Editing a nanobody against ribosome-binding factor A

The target is ribosome-binding factor A from Clostridium perfringens.

Target sequence: MANFRGKRINEEVRKEVSDIIRNQIKDPRLTAMVSVTQVEVTKDLRYAKVFVSLFAKNDEEKEESLKALKSSAGFIRREVGNRVKLRSTPEILFEEDNSIDNAMYIESLLNKIKEK

Starting nanobody: AVQLQASGGGFVQPGGSLRLSCAASGFTDRPSLTGWFRQAPGKEREFVSAISQSGGSTYYADSVKGRFTISRDNSKNTVYLQMNSLRAEDTATYYCARIDLGYNGGGRPEIVEVVWGQGTQVTVSS

Co-folded model of the target and the binder:
Amino acid sequence: MANFRGKRINEEVRKEVSDIIRNQIKDPRLTAMVSVTQVEVTKDLRYAKVFVSLFAKNDEEKEESLKALKSSAGFIRREVGNRVKLRSTPEILFEEDNSIDNAMYIESLLNKIKEK
Amino acid sequence: AVQLQASGGGFVQPGGSLRLSCAASGFTDRPSLTGWFRQAPGKEREFVSAISQSGGSTYYADSVKGRFTISRDNSKNTVYLQMNSLRAEDTATYYCARIDLGYNGGGRPEIVEVVWGQGTQVTVSS
């Protein structure tokens, strides 16, 4: 069960990781558009699971972009430690989030939108 | 402030074609879609089509599949809806929107925000 503090930590880390990826990763292999969809920080602060959606022209671009993200995990961890005040800084583990590719589910969400 | 500028509406005969354009601004730190919705007088606004920020995923309402094609040109930050084989029932005000997605745990996204543009009128009549 996530408490208020756990949810706030996850969201804070998600925001900072998103910014780091957008503005501070210099690896030229990172050419896909990356969105951080969720972060789950473990209770013992050992790991932050960072779920990402990658949008690329083809599978090769996606694979290379994911390699770039993974190779940057140490840098991202260090930046998170500077920006988010936790008792210890978790290791960054990237996981791909392909949920947006499920056309039937996404279309069901979109069909529920009416005027706000 | 974020603005969405829709254009390309007009009058067309049944069987005709139109292309709508939506200049969508900005990226969010969340995944987003840009989409088209339409509203005929006296009816609720309904989903037509949407495209992911990268252009890699496209979505269509059943009523327009095979007739409408959504695309984007990221160098112009613009989304297009090519409408072919138009029918009288396609007559509506068409709105573009930015749809921000969030993650609610369990691996499935949800809609967190919709930002609406101004509408453009499409009228299909003899």
């Amino acid at each position: 069960m996530a408490n208020f503090r756990g949810k706030r930590i996850n969201e804070e880390v998600r925001k900072e990781v998103s910014d780091i990826i957008r503005n501070q990763i210099k690896d030229p292999r990172l050419t896909a558009m990356v969105s951080v969809t969720q972060v789950e920080v473990t209770k013992d602060l050992r790991y932050a699971k960072v779920f990402v959606s990658l949008f690329a022209k083809n599978d090769e671009e996606k694979e290379e972009s994911l390699k770039a993200l993974k190779s940057s995990a140490g840098f991202i961890r260090r930046e998170v430690g500077n920006r988010v005040k936790l008792r210890s800084t978790p290791e960054i583990l990237f996981e791909e989030d392909n949920s947006i590719d499920n056309a039937m589910y996404i279309e069901s969400l979109l069909n529920k939108i009416k005027e706000k | 402030a974020v603005q969405l500028q829709a254009s390309g509406g007009g009058f067309v005969q049944p069987g005709g074609s139109l292309r709508l354009s939506c200049a969508a601004s900005g990226f969010t730190d969340r995944p987003s879609l840009t989409g088209w919705f339409r509203q005929a007088p006296g009816k609720e606004r309904e989903f037509v089509s949407a495209i992911s920020q990268s252009g890699g995923s496209t979505y269509y309402a059943d009523s327009v599949k095979g007739r409408f094609t959504i695309s984007r040109d990221n160098s112009k930050n613009t989304v297009y809806l090519q409408m072919n084989s138009l029918r009288a029932e396609d007559t509506a005000t068409y709105y573009c929107a930015r749809i921000d997605l969030g993650y609610n745990g369990g691996g499935r996204p949800e809609i967190v925000e919709v930002v609406w543009g101004q509408g453009t009128q499409v009228t299909v009549s003899s």

All structures and binding effects described here are computed predictions, not measurements.

Q: What does Asp29Glu + Tyr59Asp do to the starting nanobody? Asp29 in CDR1 forms a salt bridge with target Arg14. Tyr59 in CDR2 hydrogen-bonds to the backbone of target Ile100 and lies along a target helix at Ala103, Ile106, Glu107 and Leu110.

A: Predicted affinity falls, so the starting design remains the parent, the best design so far. The mutant cannot be placed reliably. Aspartate may be a poor substitute for a ring on this largely hydrophobic patch, though either edit could be responsible.

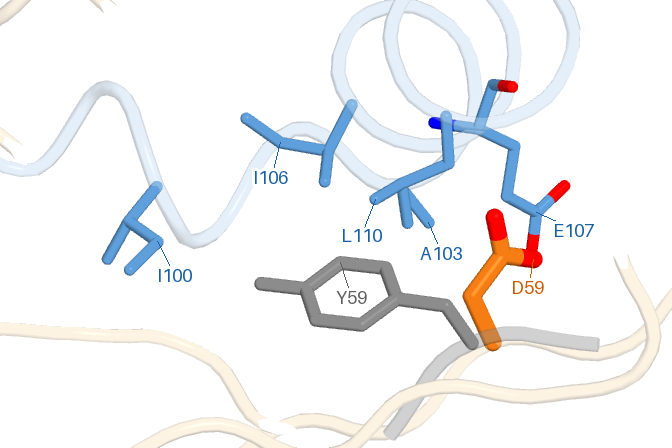
Tyr59Asp overlaid on the parent's pose near target Ile106, Glu107 and Leu110, with the old side chain gray, the new one orange and target residues blue. Here and below, any dashes link polar atoms that lie close in one sampled model; the discussion ignores those that don't recur across predictions.

Q: Phe27 in CDR1 has no consistent contact with the target. What happens with Phe27Trp?

A: The edit is predicted to be neutral, and the parent stays. The mutant's pose is uncertain, but this position may simply contribute little.

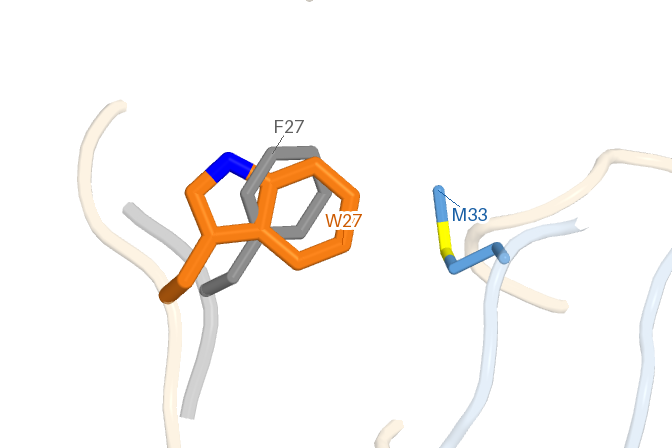
Phe27Trp overlaid on the parent's pose, with target Met33.

Q: How does Pro31Ile + Ser57Asn + Arg108Met fare? Pro31 in CDR1 touches target Thr37, Ser57 in CDR2 grazes target Ile100 and Asp101, and Arg108 in CDR3 rests against target Tyr105.

A: Computed binding goes up, and this mutant becomes the parent. Ile31 reaches target Ser53 and Phe55 as well as Thr37, Asn57 hydrogen-bonds to target Asp101, and Met108 keeps target Tyr105 while adding Ser99 and Asn102. Elsewhere, binder Glu44 gains a salt bridge with target Lys114. Broader packing probably helps, but no single edit can take the credit.

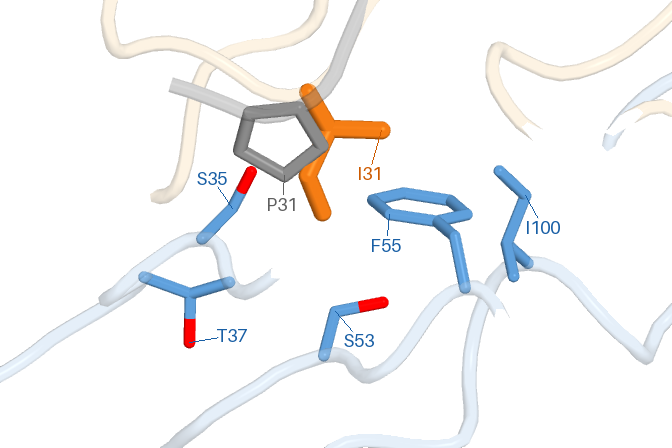
Pro31Ile with target Thr37, Ser53 and Phe55.

Q: Binder Asp29 still pairs with target Arg14, and binder Tyr59 still meets the target's helix and Ile100 backbone. What about Asp29Tyr + Tyr59Leu?

A: The pair is predicted to be severely damaging and is discarded. No dependable pose emerges. Tyrosine cannot form the salt bridge and leucine lacks a hydroxyl for the hydrogen bond, so either loss might matter.

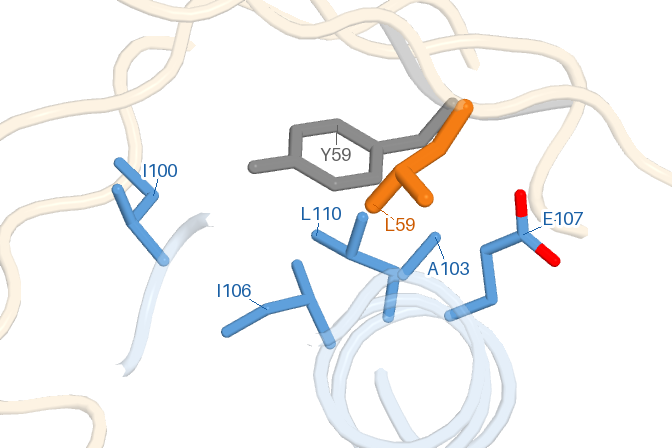
Tyr59Leu overlaid on the parent's pose, with target Ile100, Ile106 and Leu110.

Q: What comes of Asp29Pro + Tyr103Phe + Gly105Pro? Binder Asp29 pairs with target Arg14. In CDR3, Tyr103 touches target Thr37, Gln38 and Asp97, and the Gly105 backbone hydrogen-bonds to target Gln38.

A: Computed binding goes down, and the parent stands. The pose shifts, putting Phe103 against target Met33, Val34 and Ser35, while the prolines only brush the target. Giving up a salt bridge and a hydrogen bond may outweigh the new packing.

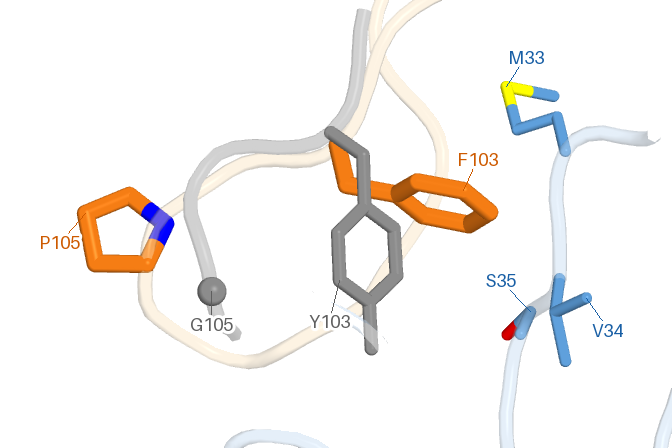
Tyr103Phe + Gly105Pro with target Met33, Val34 and Ser35, the parent overlaid on the new pose.

Q: And Tyr103Val alone, replacing the ring that meets target Thr37, Gln38 and Asp97?

A: This is predicted to be beneficial and gives the new parent. The nanobody shifts so that Val103 sits against Met33 on a target strand. Binder Ile31 trades target Thr37 for Met33 and Ala56, and binder Leu33 gains target Phe55, although the salt bridge to target Arg14 is lost. A compact nonpolar side chain seems to let the loops settle around this hydrophobic patch.

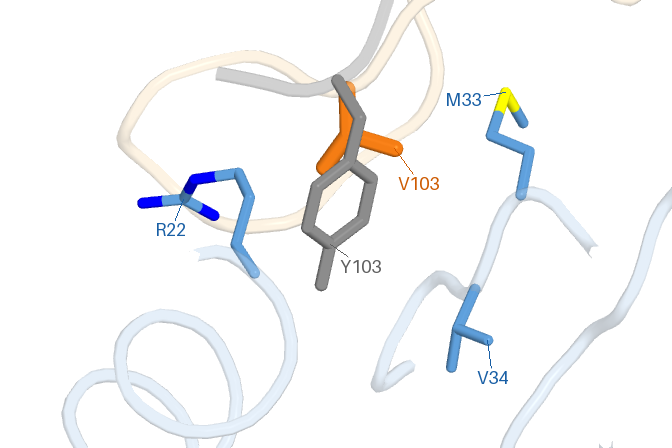
Tyr103Val with target Arg22, Met33 and Val34, the parent overlaid on the new pose.

Q: In CDR3, Ile99 contacts target Leu110 and Ile113, and Ile111 contacts target Leu109 and Ile113. What does Ile99Met + Ile111Leu do?

A: Predicted affinity falls, and neither edit is kept. Both new residues still touch target Ile113, but each loses its leucine partner. Since both remain hydrophobic, side-chain shape probably matters here.

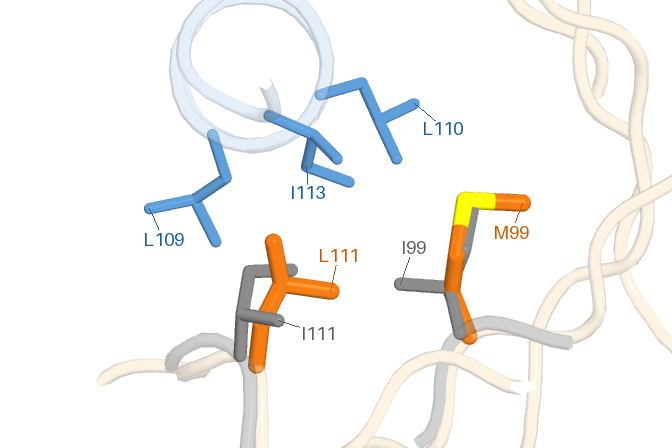
Ile99Met + Ile111Leu with target Leu109, Leu110 and Ile113.

Q: What is the effect of Gly56Glu + Pro109Ile? Gly56 in CDR2 has no regular partner. Pro109 in CDR3 touches target Met33, Ser35, Tyr105 and Ile106, and its backbone hydrogen-bonds to that tyrosine.

A: Predicted affinity rises sharply, making this the parent. Ile109 keeps the hydrogen bond and exchanges packing against target Tyr105 for Phe55. Glu56 forms a salt bridge with target Lys62, though it also approaches the like charges of target Asp59 and Glu96. Better filling of the space between the target's strands and helix may explain the gain, as may the new charge pair.

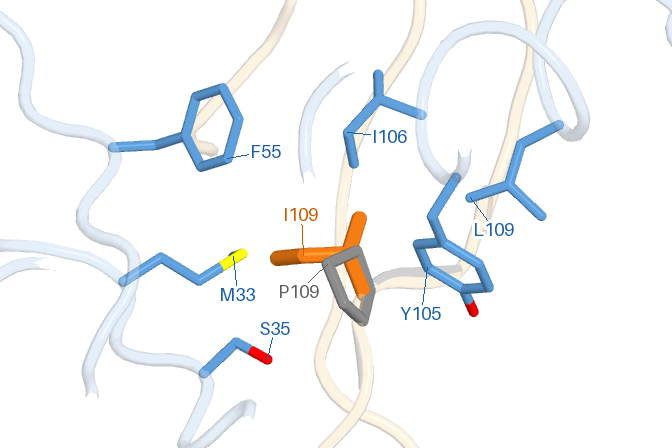
Pro109Ile with target Met33, Phe55, Tyr105 and Ile106.

Q: The backbone of Gly107 in CDR3 hydrogen-bonds to target Ser35 and to the backbone of target Val36. How does Gly107His fare?

A: It is predicted to be deleterious, so glycine stays. His107 adds contacts with target Lys15, Ser18 and Asp19 and keeps the Ser35 bond, but loses the one to Val36. Having no side chain probably lets glycine lie close against the strand.

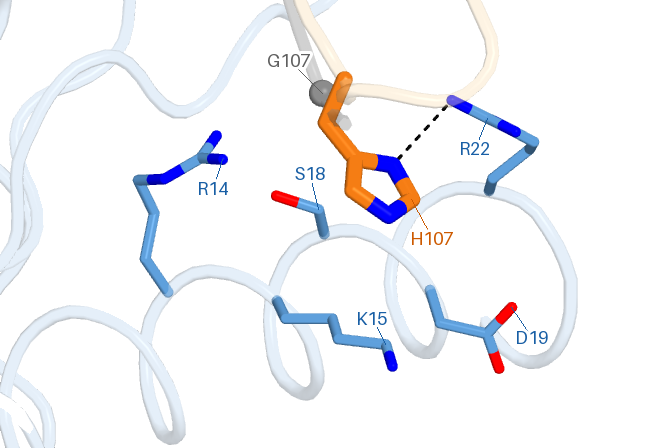
Gly107His with target Lys15, Ser18 and Asp19.

Q: What about Val103Tyr + Glu110Phe in CDR3? Val103 leans on target Met33, while Glu110 only skims target Leu109.

A: Computed binding goes down, leaving the parent in place. Tyr103 touches target Arg22, Met33 and Val34 and hydrogen-bonds to the Val34 backbone, while Phe110 remains marginal. Binder Gly107 loses its bond to target Ser35, which suggests that added bulk disturbs the loop, although the two edits are not separated.

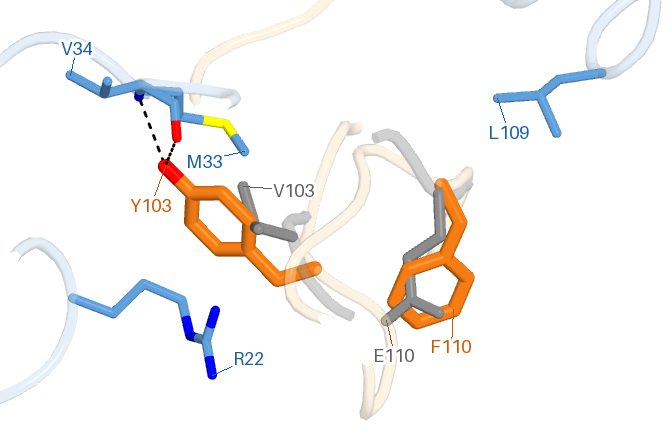
Val103Tyr + Glu110Phe with target Arg22, Met33, Val34 and Leu109.

Q: Binder Ile109 sits among target Met33, Ser35, Phe55 and Ile106. What does Ile109Leu do?

A: The edit is predicted to be tolerated, with no clear change, and the parent keeps isoleucine. Leu109 loses target Met33 and Ser35 but retains Phe55, Ile106 and the hydrogen bond to Tyr105. Those retained contacts may be the more important ones.

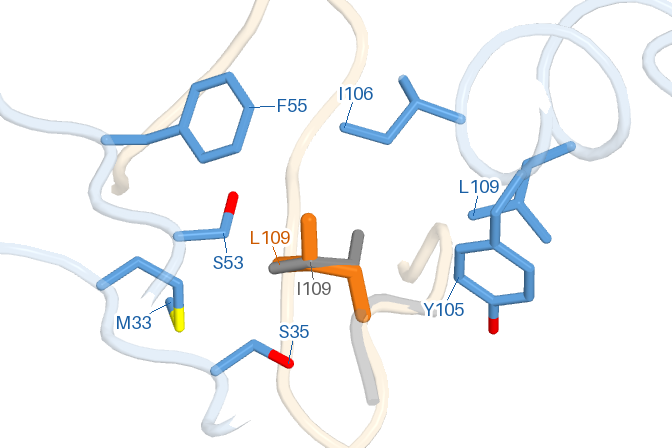
Ile109Leu with target Met33, Ser35, Phe55 and Ile106.

Q: Leu33 in CDR1 spans target Phe55 and Leu110, and Gly102 in CDR3 just reaches target Met33. What follows from Leu33Asn + Gly102Phe?

A: Predicted affinity falls steeply, and the mutant is dropped. Its placement is too uncertain to read contacts from. Polar asparagine may suit the hydrophobic patch poorly, or phenylalanine may crowd the loop.

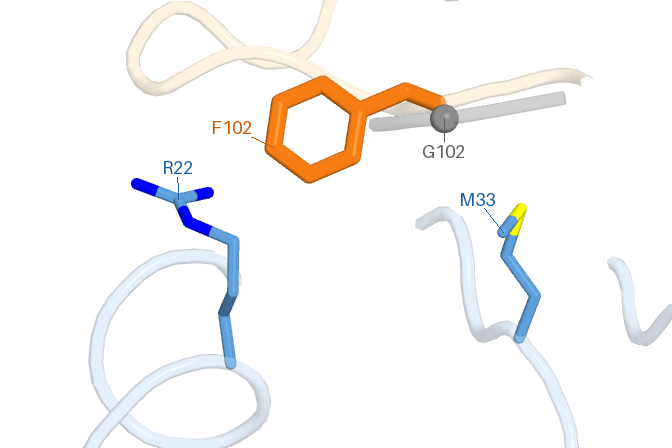
Gly102Phe overlaid on the parent's pose, with target Arg22 and Met33.

Q: How does Ser52Tyr + Ile109Glu compare with the parent? Ser52 in CDR2 grazes target Phe55, which binder Ile109 contacts along with target Met33, Ser35 and Ile106.

A: It is predicted to be strongly deleterious and is set aside. With no trustworthy pose, the reason is a guess: burying a charge among nonpolar groups is usually costly, and the tyrosine may also lack room.

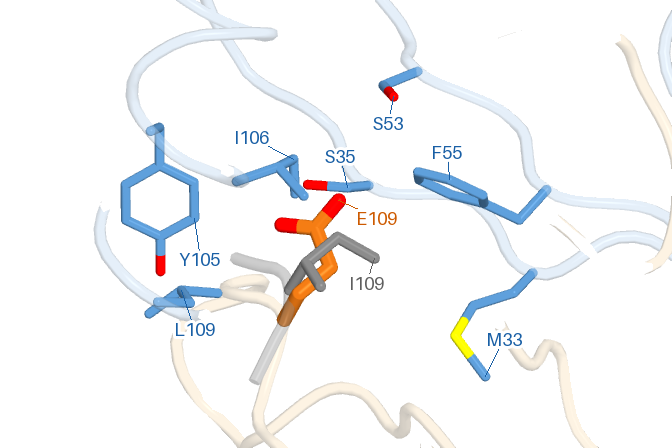
Ile109Glu overlaid on the parent's pose, with target Met33, Phe55 and Ile106.

Q: What happens with Val103Asp, at the binder position resting on target Met33?

A: Computed binding goes down a long way, so valine stays. Asp103 gives up Met33 for a salbridge with target Arg22, while framework Glu44 and Arg45 lose their salt bridges to target Lys114 and Glu115. The new charge pair apparently cannot repay these losses. Aspartate is close to valine in size, so being small does not seem sufficient.

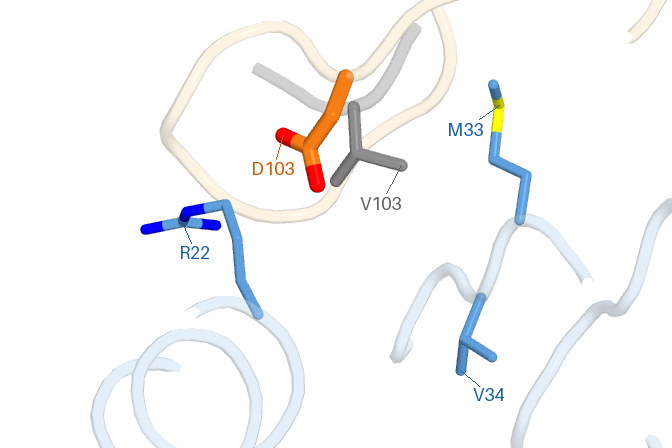
Val103Asp with target Arg22, Met33 and Val34.

Q: Binder Leu33 touches both Phe55 and Leu110 on the target. What does Leu33Tyr do on its own?

A: It is predicted to be highly damaging and is not kept. Tyr33 holds target Phe55 but loses Leu110. Binder Asn57 also comes away from target Phe55, and binder Ile109 from target Ile106. The larger, more polar side chain probably disrupts a closely fitted cluster.

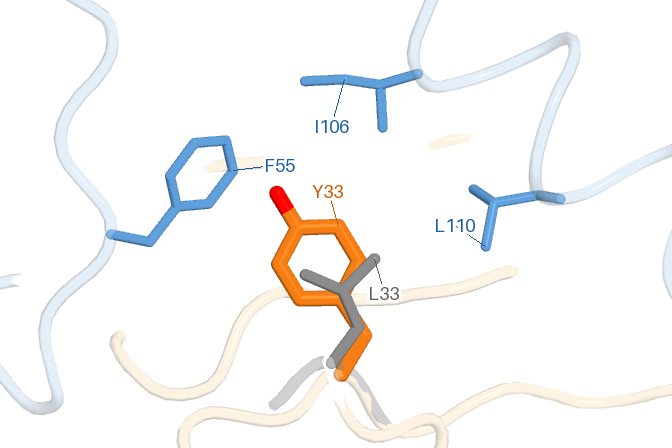
Leu33Tyr with target Phe55, Ile106 and Leu110.

Q: What does Ile31Pro + Met108Arg + Ile109Pro do, restoring three starting residues? Ile31 touches target Met33, Phe55, Ala56 and Lys57, Met108 touches target Tyr105, and Ile109 touches target Met33, Ser35, Phe55 and Ile106.

A: Predicted affinity falls heavily, and the parent is retained. Pro31 keeps only target Met33, and neither proline reaches target Phe55. Arg108 gains a hydrogen bond to the backbone of target Thr37 but brings its positive charge near target Arg14. Lost packing and repulsion may both contribute.

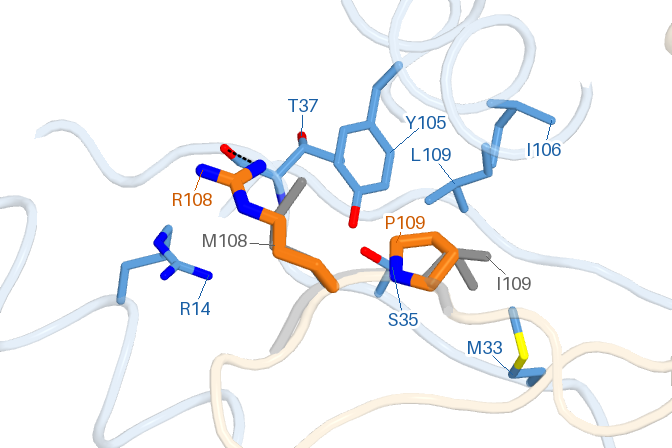
Met108Arg + Ile109Pro with target Arg14, Met33, Thr37 and Tyr105.

The best design carries Pro31Ile + Gly56Glu + Ser57Asn + Tyr103Val + Arg108Met + Pro109Ile. Its predicted binding is far better than that of the start, and its interface is modelled with confidence.

Final nanobody: AVQLQASGGGFVQPGGSLRLSCAASGFTDRISLTGWFRQAPGKEREFVSAISQSGENTYYADSVKGRFTISRDNSKNTVYLQMNSLRAEDTATYYCARIDLGVNGGGMIEIVEVVWGQGTQVTVSS

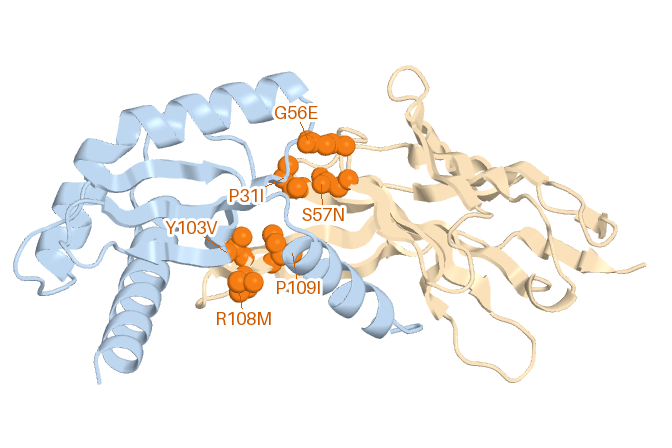
The final complex, with the target pale blue, the nanobody pale orange and the side chains that differ from the start as orange spheres.

The predictions favor a binder that covers the target's Met33 and Phe55 together with its Ile106, Leu109, Leu110 and Ile113. On the binder, that means aliphatic side chains of a fitting shape. Single edits support leucine at 33, valine at 103, and isoleucine or leucine at 109. Combined edits give less direct support to isoleucine at 31, 99 and 111, methionine at 108 and tyrosine at 59. Framework Phe37, Phe47 and Trp116 extend the modelled contact but are untested.

They also favor binder Gly107, whose backbone bonds to the target strand. Binder Glu44, Arg45 and Glu56 supply surrounding salt bridges, though their individual worth is unknown. The edits to avoid are those that put charge into the hydrophobic patch at binder position 103 and probably 109, add bulk or polarity at 33, or crowd the strand at 107, even when the new residue makes contacts of its own.